The starting design was a 123-residue nanobody, modelled against a bacterial OmpR/PhoB-type domain-containing protein. Its CDR3 ran alongside a strand near the target's N terminus, while CDR2 rested against a helical patch.

Target sequence: MNGREVKLTRKEFDLLADLLRNRGRVQRRERLLQRVWGYEYPGETRTVDVHVRRLRKKLGPPADDWIETVVGVGYRVRAGD

Starting nanobody: QVQLVESGGGLVQAGGSLRLSCAASGATSSIIIMTWFRQAPGKEREFVAAVLWDVGLTTYLPSVKGRFTISRDNAKNTVYLQMSSLKPEDTAVYYCGGLSLTISITPTLRNYWGQGTQVTVSS

Here is the predicted structure of the unmutated complex.
């Protein structure tokens, strides 16, 4: 019960860190892909969507409110109040 | 290991107020999110409020927004839930939750829960 663990992959952690570092500002999927996976990563921006979904699930209910989807653009962690 | 202890529950009349406390002890430096959940008899556990510890970003269950306020005291490793304008439907056991993140070898989230404190709101 207490201390139950869920592991983050390196990319899930790096994505979370990048979103938090840039909180308050919308991060385009293409830029997230470049910064987290690298400029020469051959994958599609859908990779970002999959990792955001995994992060929300692993972080739990507050993450759906804190990590915002900006439709057609990308993602943002809300600025603190 | 992290230990969470809730306090401040009790019986209160509708329209009244209570302040719940959740004291964290142990390896508290790794806590990134503190959360309040509640569970009424026969119902599923329900998210109430959370705070992102270092940033101070908060979120609330819509039905309690404007009535409940989550806050923190970093010096005491304590999170509070100030409940106002209480209604009978707020009656539940309130649990404090903590999510820790350690990054030394593999980034790992760990969930911790307190034992809960009863809040009963009479009409």
């Amino acid at each position: 019960m207490n201390g139950r663990e869920v592991k983050l992959t390196r990319k899930e952690f790096d994505l979370l860190a990048d979103l938090l570092r840039n909180r308050g500002r919308v991060q385009r999927r293409e830029r997230l892909l470049q910064r987290v996976w690298g400029y020469e990563y051959p994958g599609e921006t859908r990779t970002v969507d999959v990792h955001v979904r995994r992060l929300r699930k692993k972080l739990g209910p507050p993450a759906d409110d804190w990590i915002e989807t900006v439709v057609g653009v990308g993602y943002r962690v809300r600025a603190g109040d | 290991q992290v230990q969470l202890v809730e306090s401040g529950g009790g019986l209160v009349q509708a329209g009244g107020s209570l302040r719940l406390s959740c004291a964290a002890s142990g390896a508290t430096s790794s806590i990134i999110i503190m959360t309040w959940f509640r569970q009424a008899p026969g119902k599923e556990r329900e998210f109430v409020a959370a705070v992102l510890w270092d940033v101070g970003l908060t979120t609330y269950l819509p039905s309690v927004k404007g009535r409940f306020t989550i806050s923190r005291d970093n010096a005491k490793n304590t999170v509070y839930l100030q409940m106002s304008s209480l209604k009978p439907e707020d009656t539940a056991v309130y649990y404090c939750g903590g999510l820790s993140l350690t990054i030394s070898i593999t980034p790992t989230l760990r969930n911790y829960w307190g034992q809960g404190t009863q809040v009963t709101v009479s009409s």

All structures here were generated by a model, and all effects on binding were predicted from them, with nothing measured. Residues are numbered sequentially along each chain, without an antibody numbering scheme.

In CDR3, Pro107, Leu109 and Asn111 made backbone hydrogen bonds with the target's Leu8, Val6, Arg4 and Gly3, and Arg110 formed a salt bridge with target Glu5. The binder's Leu101, Ile103 and Pro107 covered target Phe13, while its Leu99 and Leu109 met target Leu59. On the helical patch, target Trp66 was surrounded by the binder's Ile33, Ala50, Leu52, Leu57 and Thr59. Each round changed the best nanobody so far, called the reference, and was compared with it.

Round 1 combined L52F and L57G in CDR2 and was predicted to bind far worse. Phe52 kept the leucine's contact with target Trp66 and also reached Val77 and Arg78, but Gly57 gave up the packing against target Trp66 and Arg78. The binder's Thr58 also lost its backbone hydrogen bonds to that pair. Either the added bulk or the missing side chain could have unsettled the loop.

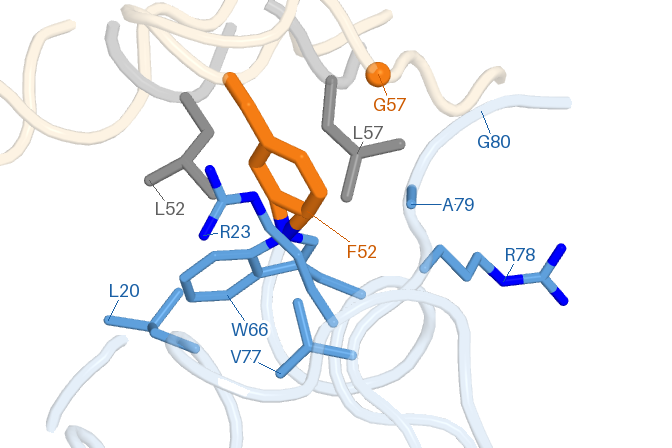
L52F and L57G near target Trp66, Val77 and Arg78, with old side chains gray, new ones orange and target residues blue. Dashes in these pictures mark polar contacts in a single prediction; the description keeps to bonds found in a majority of the models.

In round 2, T58P ranked lower than the reference. This CDR2 position retained its backbone hydrogen bonds to target Trp66 and Arg78, and the binder's Leu57 gained one to Trp66. Proline restricts backbone geometry and may have strained the loop, but the contacts themselves did not explain the loss.

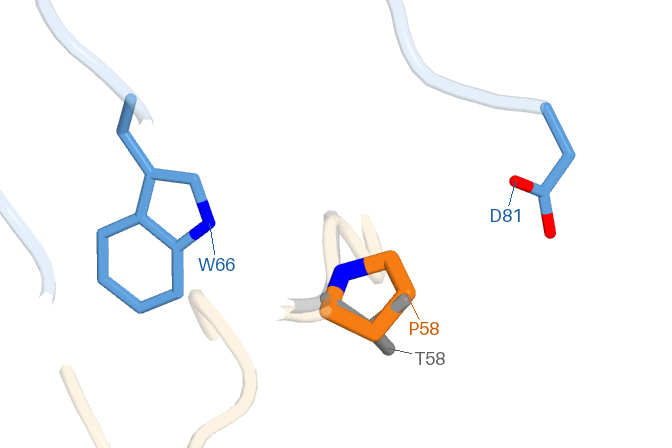
T58P beside target Trp66 and Asp81.

T59S, in round 3, was predicted to improve binding and entered the reference. Like threonine, serine at this CDR2 site lay against target Pro62, Asp65 and Trp66 and hydrogen-bonded to Asp65. The binder's Leu57 additionally reached target Gly80. Dropping a methyl group while keeping the hydroxyl may have eased the fit, though the contacts offered little to confirm this.

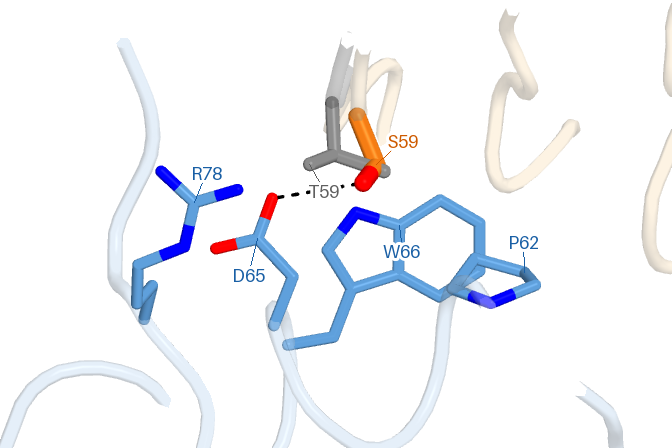
T59S among target Pro62, Asp65, Trp66 and Arg78.

Round 4 introduced N111D in CDR3, and predicted affinity was about the same. Aspartate preserved the backbone pairing with target Gly3 and Arg4 and added packing and a salt bridge with Arg4. A new charge pair must repay the cost of shedding water, which may have cancelled its benefit. The reference kept Asn111.

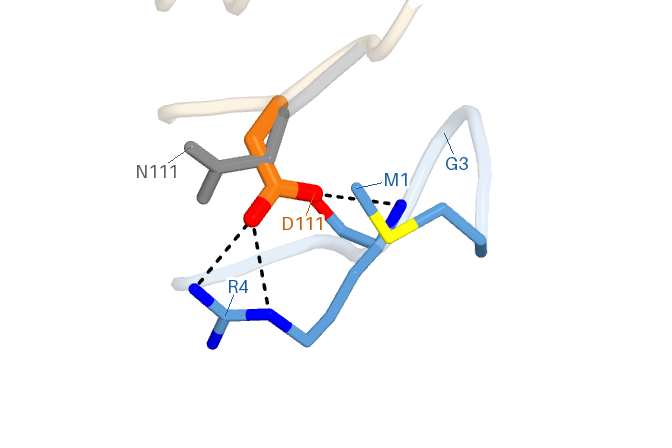
N111D next to target Gly3 and Arg4.

I103T left the ranking essentially unchanged in round 5 and was not adopted. Threonine leaned on target Phe13 as isoleucine had. Both side chains branch close to the backbone, so a similar shape may have sufficed at this CDR3 site despite the added polarity.

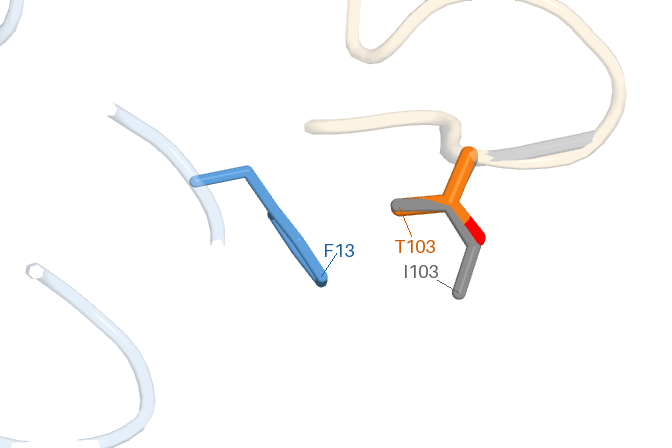
I103T against target Phe13.

Round 6 tried T108V, which also performed on a par with the reference in silico and was set aside. Either residue touched target Glu5, although the binder's Thr106 lost contact with target Lys7 in the variant. Valine puts a methyl in place of threonine's hydroxyl, so that hydroxyl appeared to contribute little.

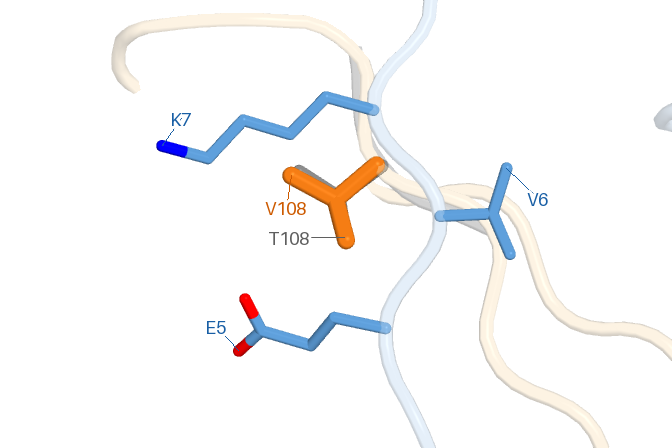
T108V along target Glu5, Val6 and Lys7.

In round 7, R110D was predicted to impair binding. The CDR3 arginine had lain against target Glu5 and formed a salt bridge with it, whereas aspartate only grazed target Arg4 and Glu5. Shortening the side chain and putting a negative charge near a glutamate probably both contributed.

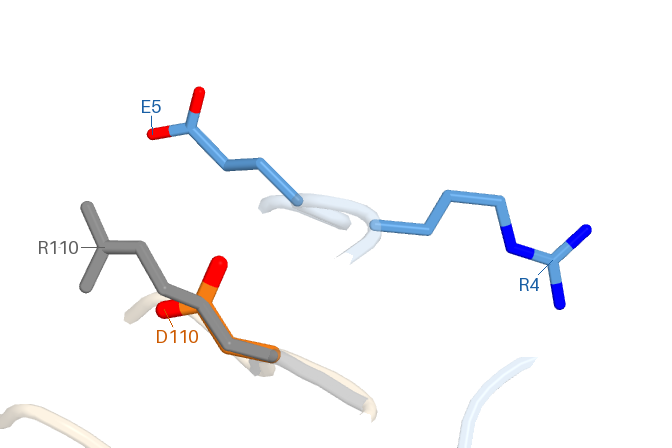
R110D near target Arg4 and Glu5.

Round 8 paired L99F with R110K, and the design underperformed in silico. Phe99 maintained the contact with target Leu59. Lys110 touched target Gly3 and Glu5 but made no salt bridge, and the binder's Leu109 came away from target Lys58. A positive charge alone thus did not preserve the bridge, although the penalty could have come from either CDR3 change.

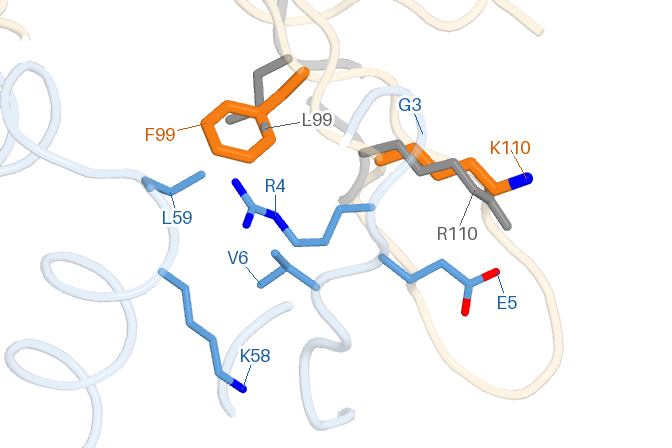
R110K and L99F with target Glu5, Lys58 and Leu59.

V55P and Y112H, made together in round 9, gave a lower predicted affinity. In CDR2, proline took over valine's contact with target Arg23. In CDR3, Tyr112 had only brushed target Asn2 and Gly3 in this reference, and histidine found no consistent partner. Such small differences in contact left the cause unclear.

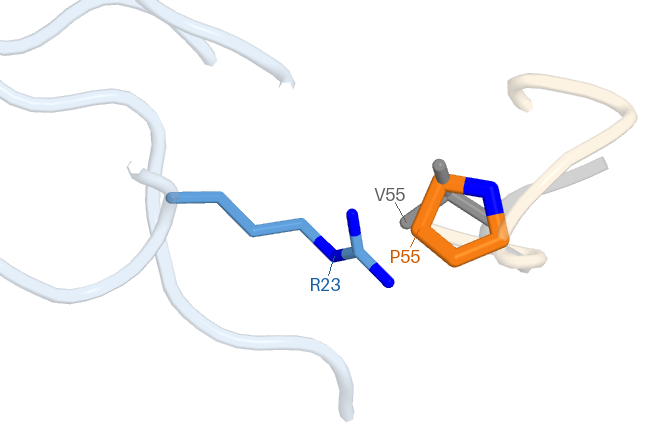
V55P beside target Arg23.

Round 10 brought I33V in CDR1 and L52R in CDR2, and the design ranked far lower. Both original residues had pressed against target Trp66, but the variant could not be placed reliably, so its contacts were unknown. Trimming one hydrophobic side chain and giving the other a charge plausibly spoiled the surface that received the tryptophan.

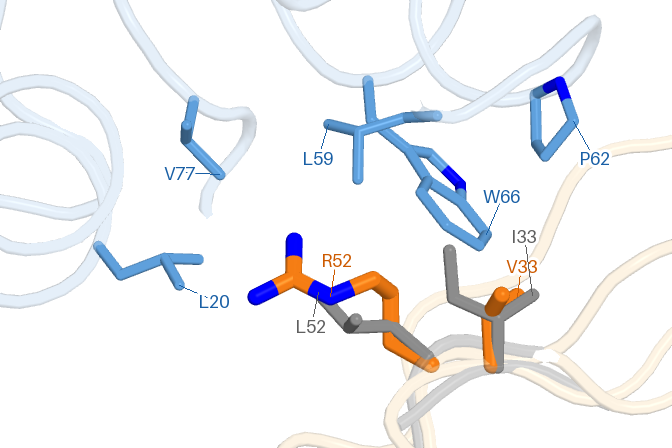
L52R and I33V laid onto the earlier design's pose, near target Leu20, Pro62 and Trp66.

With I103M and Y112G, the round 11 design was predicted to bind much worse. Met103 still met target Phe13, and Gly112, like the tyrosine, made only glancing contact with the target's N terminus. The binder's Pro107 lost a contact with target Arg10. These shifts seemed small for so large a drop. Glycine may have loosened CDR3, but its effect was not separated from that of methionine.

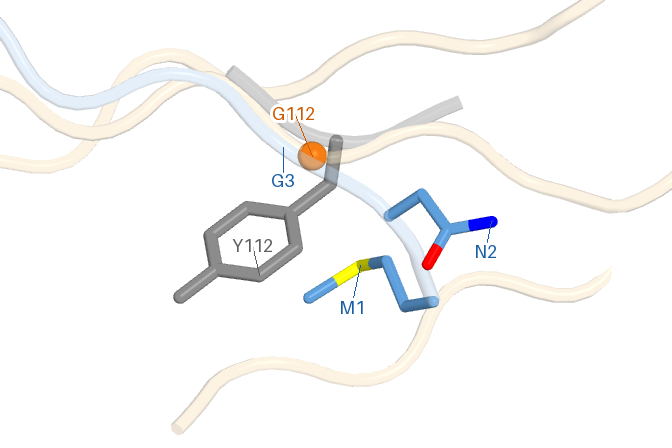
Y112G near target Met1, Asn2 and Gly3.

Round 12 combined S59T with I103V and ranked lower. Thr59 made the same contacts as serine with target Pro62, Asp65 and Trp66, and Val103 stayed on target Phe13, so the contacts gave no explanation. The result agreed with the preference for serine over threonine in round 3, though valine might also have played a part.

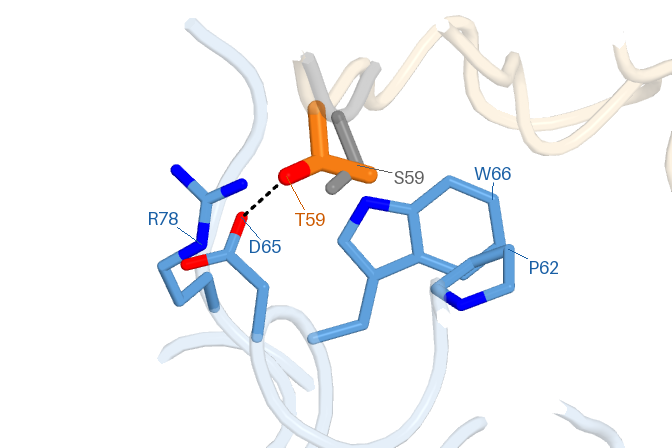
S59T among target Pro62, Asp65 and Trp66.

In round 13, L52I with T58A underperformed by a wide margin in silico. Ile52 remained against target Trp66. Ala58 kept the backbone hydrogen bond to target Arg78 but lacked threonine's bonds to target Trp66 and Asp81. The lost polar contacts, the different branching beside the tryptophan, or both could have been responsible.

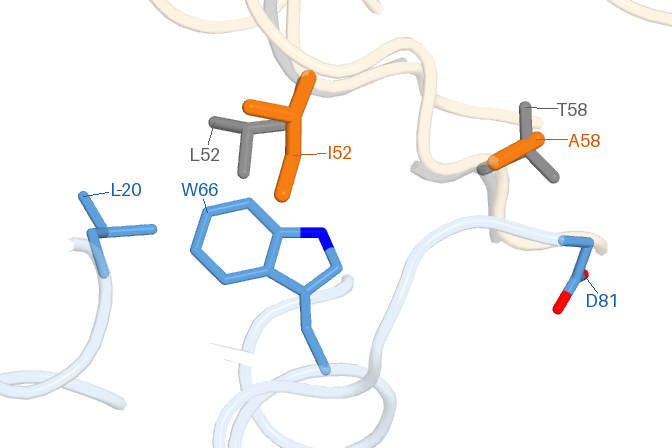
T58A and L52I with target Leu20, Trp66 and Asp81.

Round 14 combined S59Y and N111H, which outperformed the reference in silico and were both carried forward. Tyr59 gave up serine's contacts with target Pro62 and Asp65, lying instead across Trp66, Arg78 and Gly80 and hydrogen-bonding to the Arg78 backbone. His111 kept the backbone pairing with target Gly3 and Arg4, added packing against Arg4 and Leu59, and hydrogen-bonded to the backbone of target Lys58.

The surroundings adjusted too. The binder's Thr58 and Tyr60 gained backbone hydrogen bonds with target Asp81, its Phe37 replaced Phe47 against target Pro61, and its Ala50 and Leu57 left target Trp66. Each new ring offered both a packing surface and a polar group able to reach the target's backbone, but this round could not divide the credit between them.

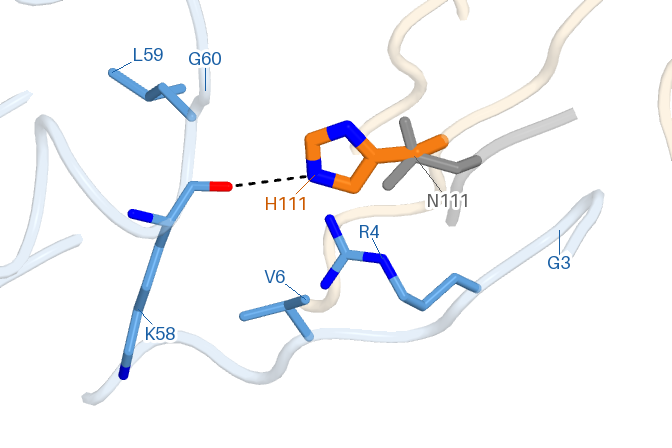
N111H between target Arg4, Lys58 and Leu59.

H111D, in round 15, lowered predicted affinity sharply. Aspartate held the backbone pairing and again formed a salt bridge with target Arg4, but it lost histidine's links to target Lys58 and Leu59. The binder's Leu99 also parted from Leu59. Since aspartate had matched asparagine in round 4, this suggested that histidine's reach to the helix had contributed to the gain in round 14.

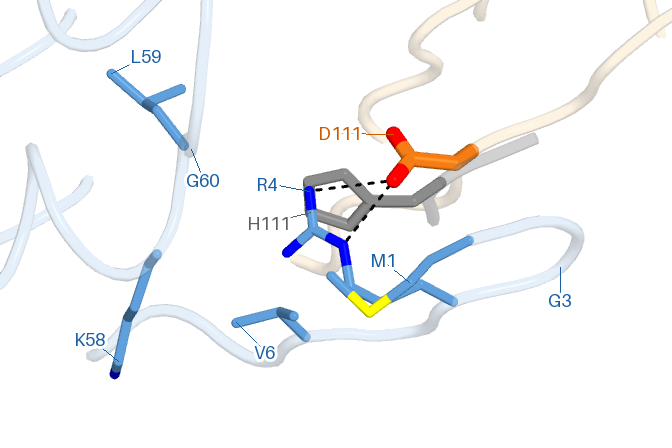
H111D with target Gly3, Arg4, Lys58 and Leu59.

Round 16 joined L52G to R110L and was predicted to impair binding severely. Gly52 scarcely reached target Trp66, and Leu110 touched target Glu5 without the arginine's salt bridge. The nanobody shifted, bringing its Trp53 against target Leu20, Arg23 and Trp66, while its Thr58 lost the backbone bond to target Asp81. Both parts of the interface had been disturbed, and the new packing apparently did not compensate.

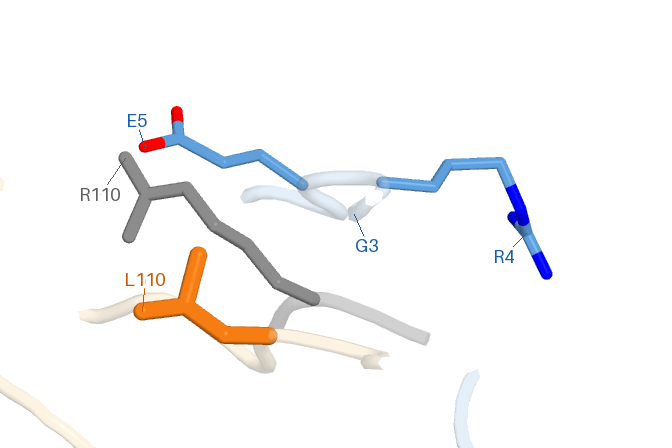
R110L beside target Gly3, Arg4 and Glu5.

In round 17, Y112P ranked far below the reference. Here the tyrosine had rested on target Asn2 and Gly3, whereas proline made only faint contact with Gly3. Farther away, the binder's Tyr60 and Lys65 lost their packing against target Asp81. Proline may have distorted the backbone just beside the stretch that paired with the target strand.

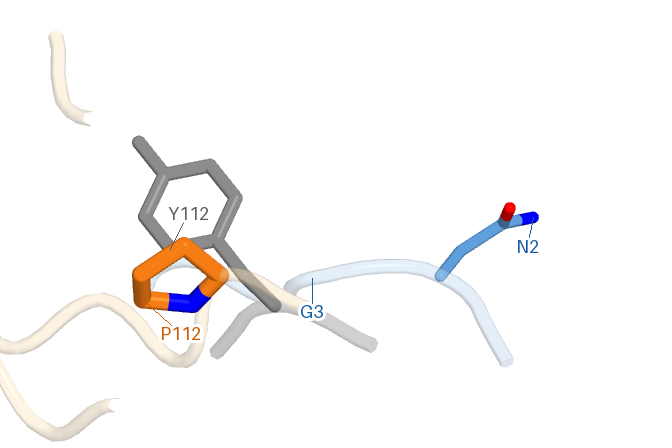
Y112P next to target Asn2 and Gly3.

V55L made no appreciable difference to predicted binding in round 18, so valine stayed. Leucine met target Arg23 just as valine had, and the binder's Pro107 picked up a contact with target Arg10. This CDR2 site seemed to have room for a larger aliphatic side chain without rewarding it.

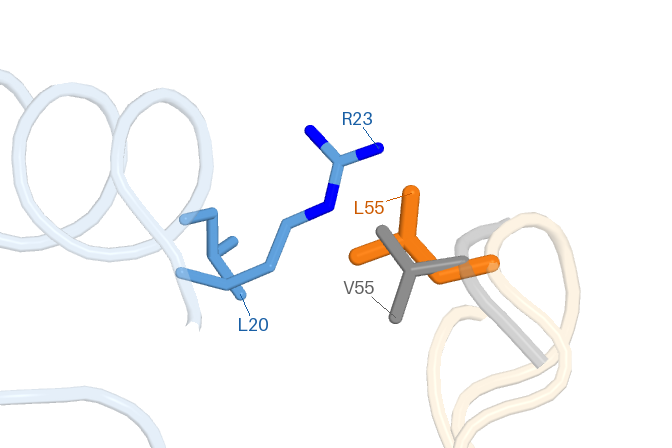
V55L near target Leu20 and Arg23.

Round 19 tested H111Y, which was predicted to bind worse. Tyrosine retained the strand pairing and hydrogen-bonded to the backbones of target Lys58 and Leu59, but its packing moved from Leu59 to target Val6. As with aspartate, the binder's Leu99 also lost touch with Leu59. Histidine's advantage therefore seemed to lie in its fit against the helix, which further hydrogen bonding did not replace.

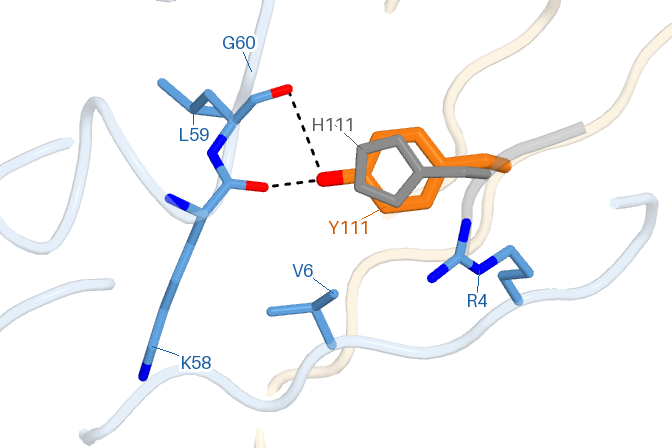
H111Y among target Arg4, Val6, Lys58 and Leu59.

The best design overall was the one from round 14. It differed from the start by T59Y, reached by way of serine, and N111H. It ranked far higher than the starting nanobody, and its interface was predicted with confidence.

Final nanobody: QVQLVESGGGLVQAGGSLRLSCAASGATSSIIIMTWFRQAPGKEREFVAAVLWDVGLTYYLPSVKGRFTISRDNAKNTVYLQMSSLKPEDTAVYYCGGLSLTISITPTLRHYWGQGTQVTVSS

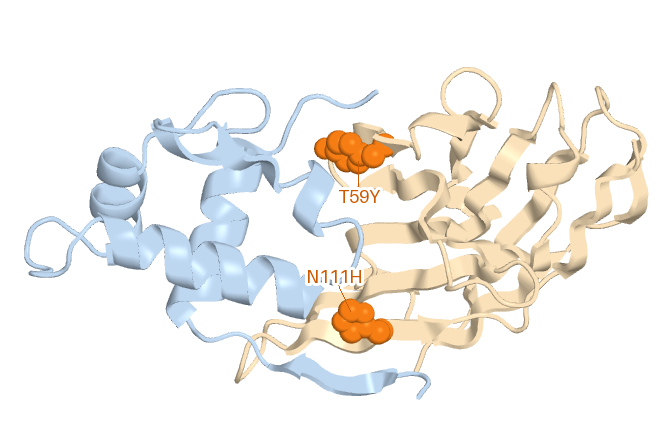
The whole final complex, with the target pale blue, the binder pale orange and side chains that differ from the start as orange spheres.

Taken together, the predictions favored a binder that held both the target's N-terminal strand and the surface around its Trp66. Along the strand, the binder's Pro107, Leu109 and His111 supplied backbone pairing. Histidine was the best residue tried at 111, where it also lay against target Leu59, and arginine was favored at 110 for its salt bridge to target Glu5. Tyrosine was best retained at 112, as every design replacing it ranked lower, though only proline was tested alone. Hydrophobic CDR3 side chains covered target Phe13 and Leu59.

Around target Trp66, the favored arrangement kept the binder's aliphatic Ile33 and Leu52, with Thr58 bonding to target Asp81 and Tyr59 reaching target Arg78. Every design altered at binder position 52 ranked far lower, always with another change alongside, and the contribution of Tyr59 was never isolated. The binder tolerated leucine at 55, threonine at 103 and valine at 108 without gain. The predictions argued against proline at 58 or 112, aspartate at 110, replacing His111 with aspartate or tyrosine, and combinations that removed hydrophobic cover from target Trp66 or put a charge in its place.